The target was thiamine-phosphate synthase from Anoxybacillus flavithermus.

Target sequence: MMKQKLSLYFVMGSIDCTKDPLAVLDEAIKGGITMFQFREKGKGALTGIEKYRLAEKLLERCRMYNIPFIVNDDVDLALALQADGVHVGQEDEVAERVRDRIGDKYLGVSVHNLNEVKKALAACADYVGLGPIFPTVSKEDAKQACGLTMIEHIRAHEKRVPLVAIGGITEQTAKQVIEAGADGIAVISAICRAEHIYEQTKRLYEMVMRAKQKGDR

Starting minibinder sequence: SNNRRESRVEADRLLPRLQALIKQAAADGDAERHRDLRALKYLAKELVKNGQARKAVEALRKRLQ

Structure prediction before any mutation:
Amino acid sequence: MMKQKLSLYFVMGSIDCTKDPLAVLDEAIKGGITMFQFREKGKGALTGIEKYRLAEKLLERCRMYNIPFIVNDDVDLALALQADGVHVGQEDEVAERVRDRIGDKYLGVSVHNLNEVKKALAACADYVGLGPIFPTVSKEDAKQACGLTMIEHIRAHEKRVPLVAIGGITEQTAKQVIEAGADGIAVISAICRAEHIYEQTKRLYEMVMRAKQKGDR
Amino acid sequence: SNNRRESRVEADRLLPRLQALIKQAAADGDAERHRDLRALKYLAKELVKNGQARKAVEALRKRLQ
């Protein structure tokens, strides 16, 4: 079920880590991530063959443990690797065209409000990523944070949409995010930057699962 | 430049032929060739996007001969 796959959604690219991305992923898998997104973008991100080689190695690790491997933005890369799916935002290839190109593979879409959720569903997205939920240190993100109220609002109108929440989520807030109606949390730095990646991932996983059980989700 | 534009057009002409080889490798059950050809397609498209279409054409022609 897609909702189970969203429980602890790890998002990572080479620039998010100070450690070897493969070692980080190995520890995160041991800790209980349920889905992985390869997100290789931003200043210093790999391109071309180097991006392809890293993605291929990460995909092999995910397959070894039956973790769905999702490629962010780069539909060509996803097809070349035979990835499990793609995730796109509002600035990327239009979701309807992406659906056509990837067939029945997983399609995730970044959304910020109910209207965008409805458009994503019309494009036959398998899940939506809602965020940022909490303010970050950035001034721009502080103005854009939608909080738990947006999760509640979307869930009131779209009870069944698989929804993963992203942005500023920590072990101190994960329970509230799930209780608001999210099916899971997506994190980057909460895992990538953890001193003890396995233990931090395990704590996040257990918190999400406990919260989902209480909500009978 | 005309050379860059001509190389981009030629790469776009060759990519369907590469796709046919990809399909054939899959039908043949040749997993290694299938993977290598899929990687070539991705890299050729990246080279075109980065203004290096001449290199893309060279790589494609080498495999399609």

All structures and binding outcomes described here were predicted by computation, and none was measured in an experiment.

The first variant carried K45R in helix 2 of the binder and left predicted affinity essentially unchanged. The lysine had formed a salt bridge with target D76 while lying near the like-charged target R101. Arginine preserved both the attraction and the potential repulsion, which probably accounted for the tie. The starting design remained the parent.

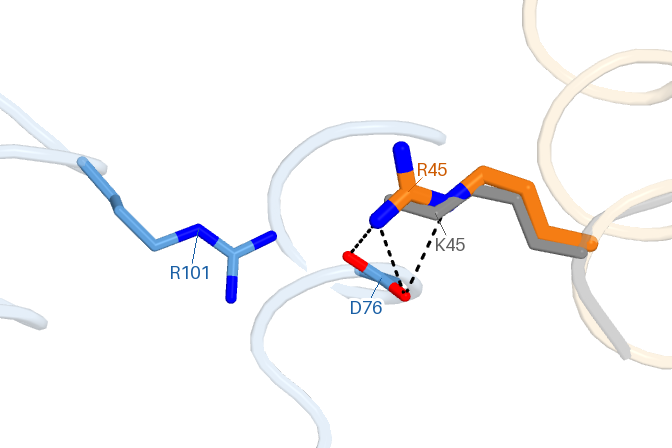
K45R beside target D76 and R101, with the old side chain in gray, the new one in orange and target residues in blue. Here and below, any dashes link polar atoms that lie close in one sampled model; the text counts only contacts that most of the models share.

L43F, also in helix 2, was predicted to be tolerated but brought no gain. Leucine had rested against target G48 and I49, whereas phenylalanine lay against I49 and Y52. The larger ring apparently traded one packing arrangement for another of similar value, and leucine was kept.

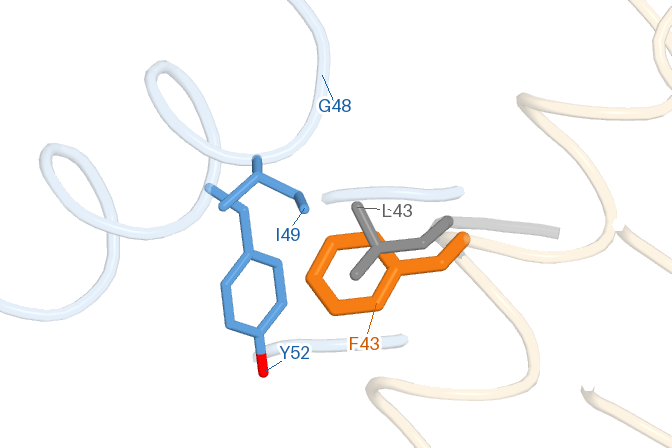
L43F with target G48, I49 and Y52.

With A39M, predicted affinity rose, and this variant became the parent. Both residues contacted target Y52 from helix 2, so the edit brought no new partner. A long, flexible methionine can plausibly cover more of an aromatic ring than the single methyl group of alanine can.

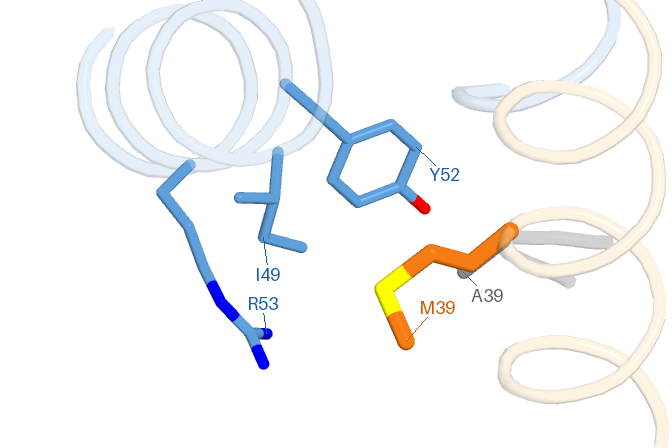
A39M near target I49, Y52 and R53.

At the same position, M39V scored below the new parent. Valine still met target Y52, but binder Y42 no longer packed against target D74. A short side chain that branches close to the backbone may have seated the helix less well than methionine, which was retained.

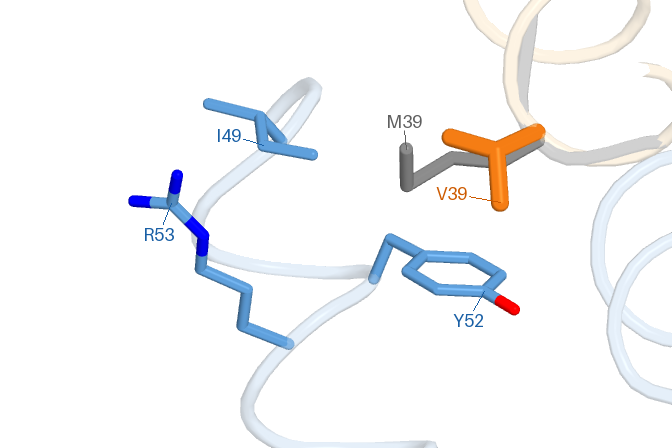
M39V near target I49, Y52 and R53.

The edit L47D was expected to enhance affinity and was carried forward. Neither leucine nor aspartate at this helix 2 position made a lasting contact with the target, so the contacts did not explain the gain. An indirect effect through the binder's charge or conformation was possible.

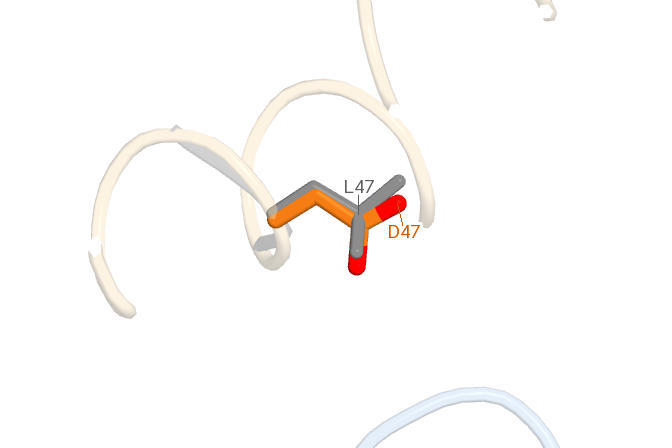
L47D on the binder, with no target residue close enough to be drawn.

Predicted affinity fell sharply with R38W. In the parent, this helix 2 arginine packed against target A80 and Q82, and formed hydrogen bonds with Q82 and the backbone of A80. Tryptophan lay against target L79 and A80 but made neither bond, and binder Y42 lost its own contact with A80. Hydrophobic bulk seemed a poor substitute for a long side chain able to deliver hydrogen-bond donors to the end of a target helix.

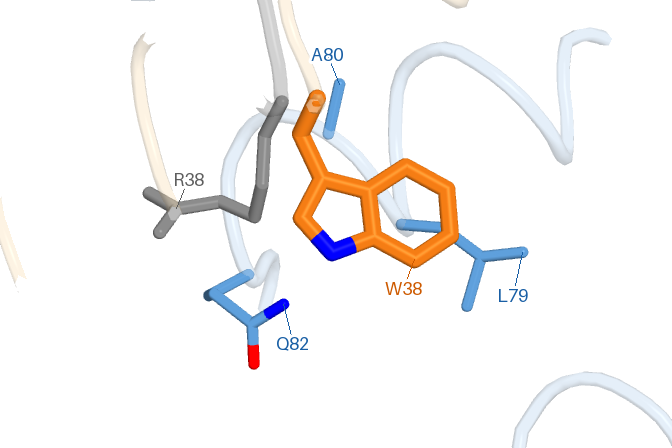
R38W alongside target L79, A80 and Q82.

A variant combining R35L, R38L, Y42Q and K45A came out far behind in the prediction. It could not be placed reliably on the target, so its new contacts were unknown. In the parent, binder R35 and K45 formed salt bridges with target E56 and D76, respectively, and binder R38 engaged target A80 and Q82. Binder Y42 nestled among target Y52, D74, D76, L77 and A80 and hydrogen-bonded to D74. The edits stripped helix 2 of three positive charges and an aromatic ring at once, and the loss could not be assigned to any one of them.

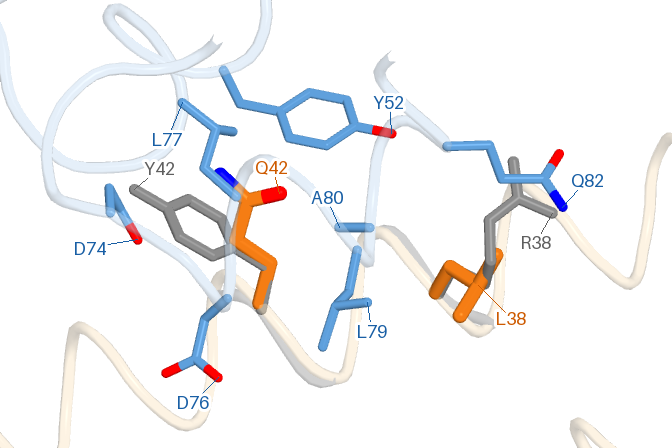
Y42Q and R38L superimposed on the parent's pose, with target Y52, D74, D76, L77, L79, A80 and Q82.

Together, L18I, H34N, R35H and N50G were expected to reduce affinity. Binder positions 18 and 50 had no persistent target contact before or after, and position 34 only grazed target Q82 in either form. The clearest change was at position 35, where the salt bridge to target E56 gave way to hydrogen bonds from histidine to target Y52 and E56. Because histidine is mostly uncharged at neutral pH, the lost charge pairing was a plausible cause, although this variant did not isolate it.

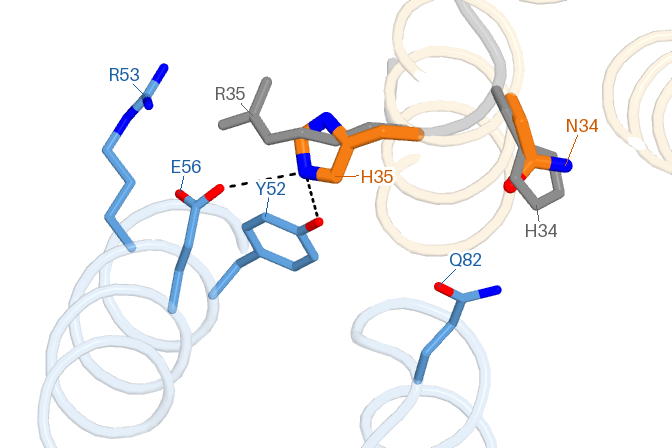
R35H and H34N with target Y52, R53, E56 and Q82.

On its own, L18I scored level with the parent and was not retained. Neither isomer engaged the target steadily from this site in helix 1. The result suggested that the preceding loss had involved one or more of the other edits.

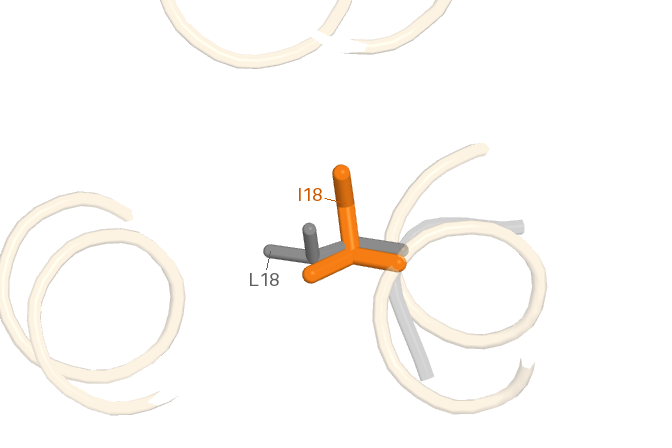
L18I on the binder, with no target residue within drawing range.

The single edit R35V was predicted to be damaging. Where arginine had paired with target E56, the short, neutral valine merely brushed target Y52 and E56. This supported the inference that position 35 benefited from reach and positive charge, a combination that leucine and histidine had also lacked. Arginine stayed in place.

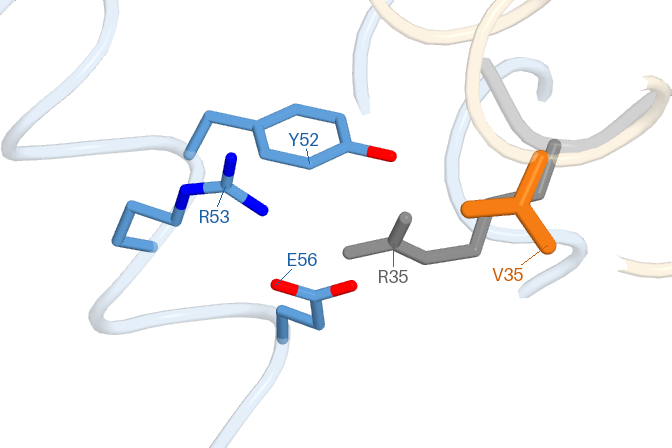
R35V facing target Y52, R53 and E56.

The combination of R4S, K23D, H34N and R63A came out ahead in the prediction, and all four edits passed into the parent. Binder positions 4 (in a loop), 23 (helix 1) and 63 (helix 3) had no sustained target contact in either design. Position 34 remained in marginal contact with target Q82, and binder R38 lost its hydrogen bond to that residue. Nothing in these contacts accounted for the improvement. The edits did shift the binder's net charge in the negative direction, as L47D had, but that explanation was conjectural, and no single edit could be credited.

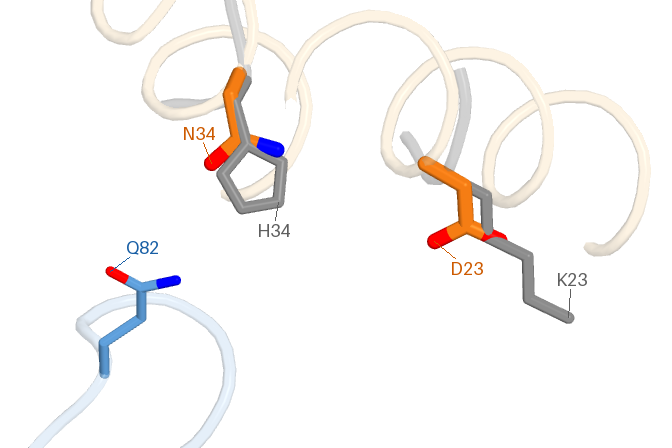
H34N and K23D, shown with target Q82.

N34D made no appreciable difference to predicted affinity, so asparagine was kept. Like the amide it replaced, the carboxylate only skimmed target Q82. This helix 2 position appeared too peripheral for the added charge to matter.

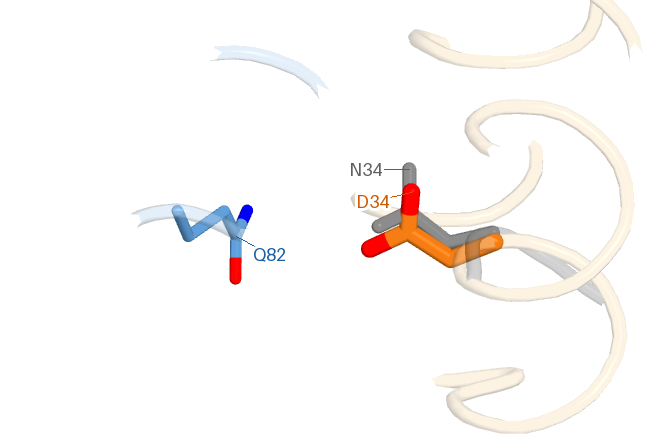
N34D next to target Q82.

The E46Q variant tied with the parent in the prediction. The glutamate in helix 2 had sat close to the like-charged target D74, whereas glutamine made only glancing contact with target D74 and D76. Either the repulsion had cost little, or its relief was offset elsewhere. The edit was not carried forward.

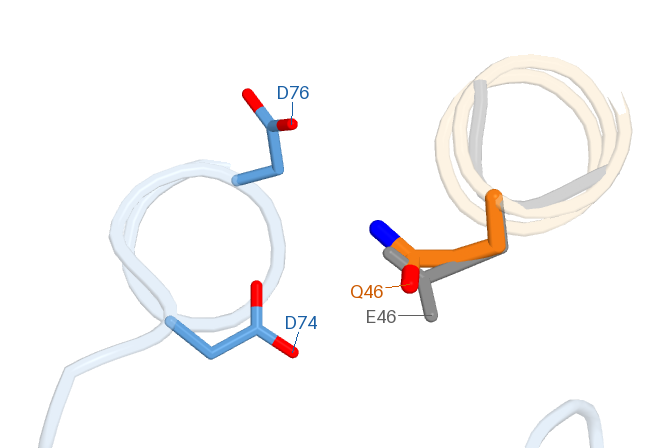
E46Q beside target D74 and D76.

Y42N was predicted to be severely damaging. The tyrosine had spanned target Y52, D74, D76, L77 and A80 and formed a hydrogen bond with D74, but with asparagine no dependable binding geometry emerged. Asparagine can form hydrogen bonds, yet it lacks the reach and broad surface of the ring, which probably anchored helix 2. The result was consistent with the earlier loss of a defined pose in the variant containing Y42Q.

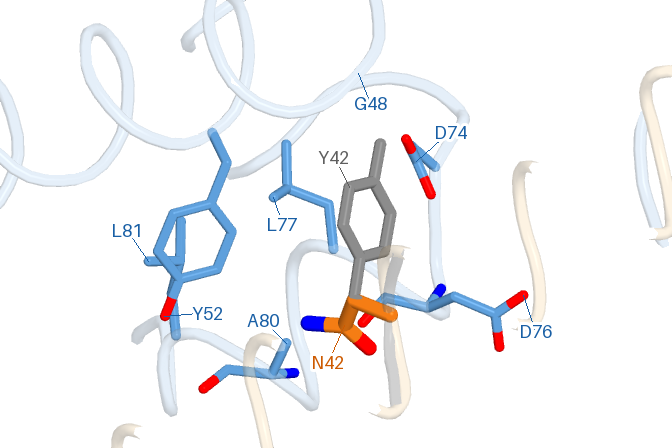
Y42N overlaid on the parent's pose, among target G48, Y52, D74, D76, L77, A80 and L81.

M39W scored far below the parent, in which methionine by now packed against both Y52 and R53 of the target. Tryptophan contacted target I49 and Y52 instead, and binder Y42 lost its packing against target D74, just as it had with M39V. Size alone therefore did not seem to explain the advantage of methionine. More likely, its flexible, unbranched chain filled the space without disturbing the neighbouring binder tyrosine.

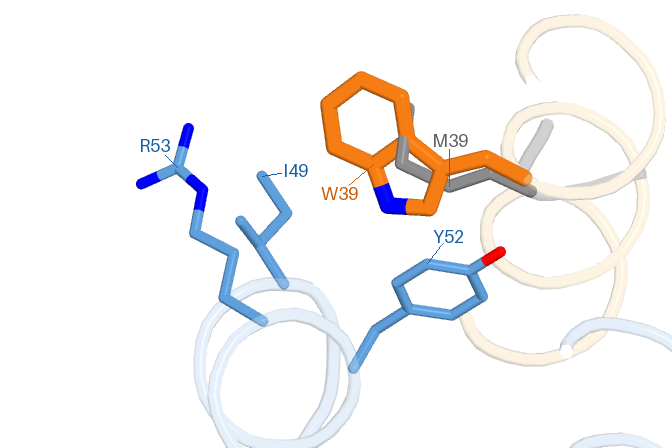
M39W near target I49, Y52 and R53.

R38M was expected to reduce affinity greatly. Methionine kept a contact with target A80 but gave up the hydrogen bond to its backbone and the packing against target Q82. Binder Y42 also parted from A80, as it had with R38W. Since neither a flexible nor an aromatic hydrophobic residue could stand in for arginine, its charged, hydrogen-bonding tip was probably what held this part of the interface together.

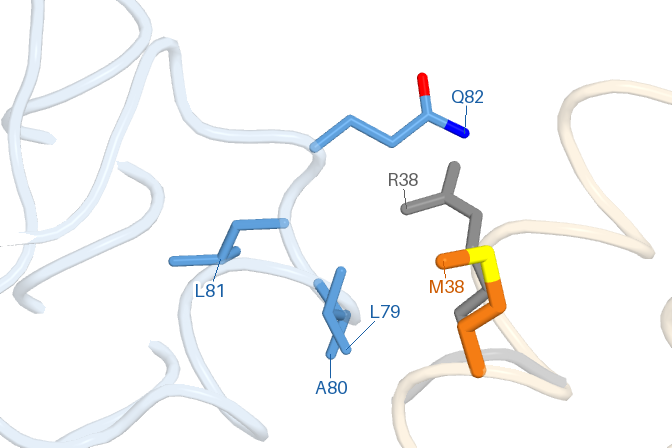
R38M alongside target L79, A80, L81 and Q82.

The best design overall carried R4S, K23D, H34N, A39M, L47D and R63A. It scored far above the starting design, and its interface was predicted with confidence.

Final minibinder sequence: SNNSRESRVEADRLLPRLQALIDQAAADGDAERNRDLRMLKYLAKEDVKNGQARKAVEALRKALQ

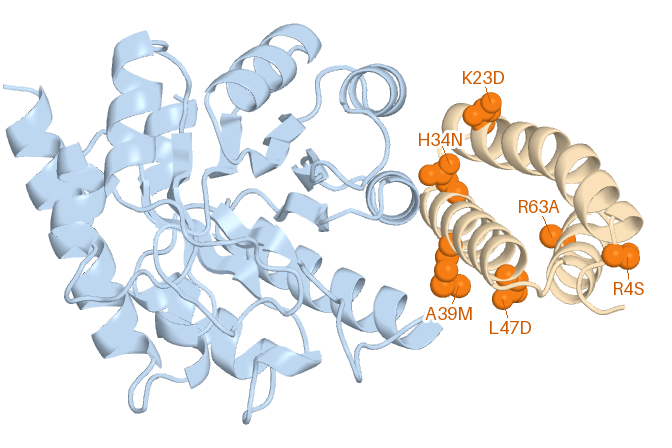
The final complex, with the target in pale blue, the binder in pale orange and side chains that differ from the start as orange spheres.

The predictions favored a binder that engaged this target through helix 2, chiefly at positions 38, 39 and 42. Position 42 called for tyrosine, whose ring lay among target Y52, L77 and A80 and which hydrogen-bonded to D74. Position 38 called for arginine, bonded to the backbone of target A80, although its hydrogen bond to Q82 appeared dispensable. Position 39 was best served by a flexible methionine against target Y52 and R53, and arginine was preferred at position 35, within reach of target E56. Binder K45 and K49 formed salt bridges with target D76, but the need for those charges was never tested in isolation.

There was latitude at the margins, where L43F, K45R, N34D and E46Q were each predicted to be neutral. Away from the contacts, the predictions favored aspartate at position 47 and, as a group, the edits that removed three basic residues, for reasons that remained unclear. They disfavored a smaller amide in place of binder Y42, hydrophobic replacements for binder R35 or R38, and a β-branched or bulky aromatic side chain at position 39.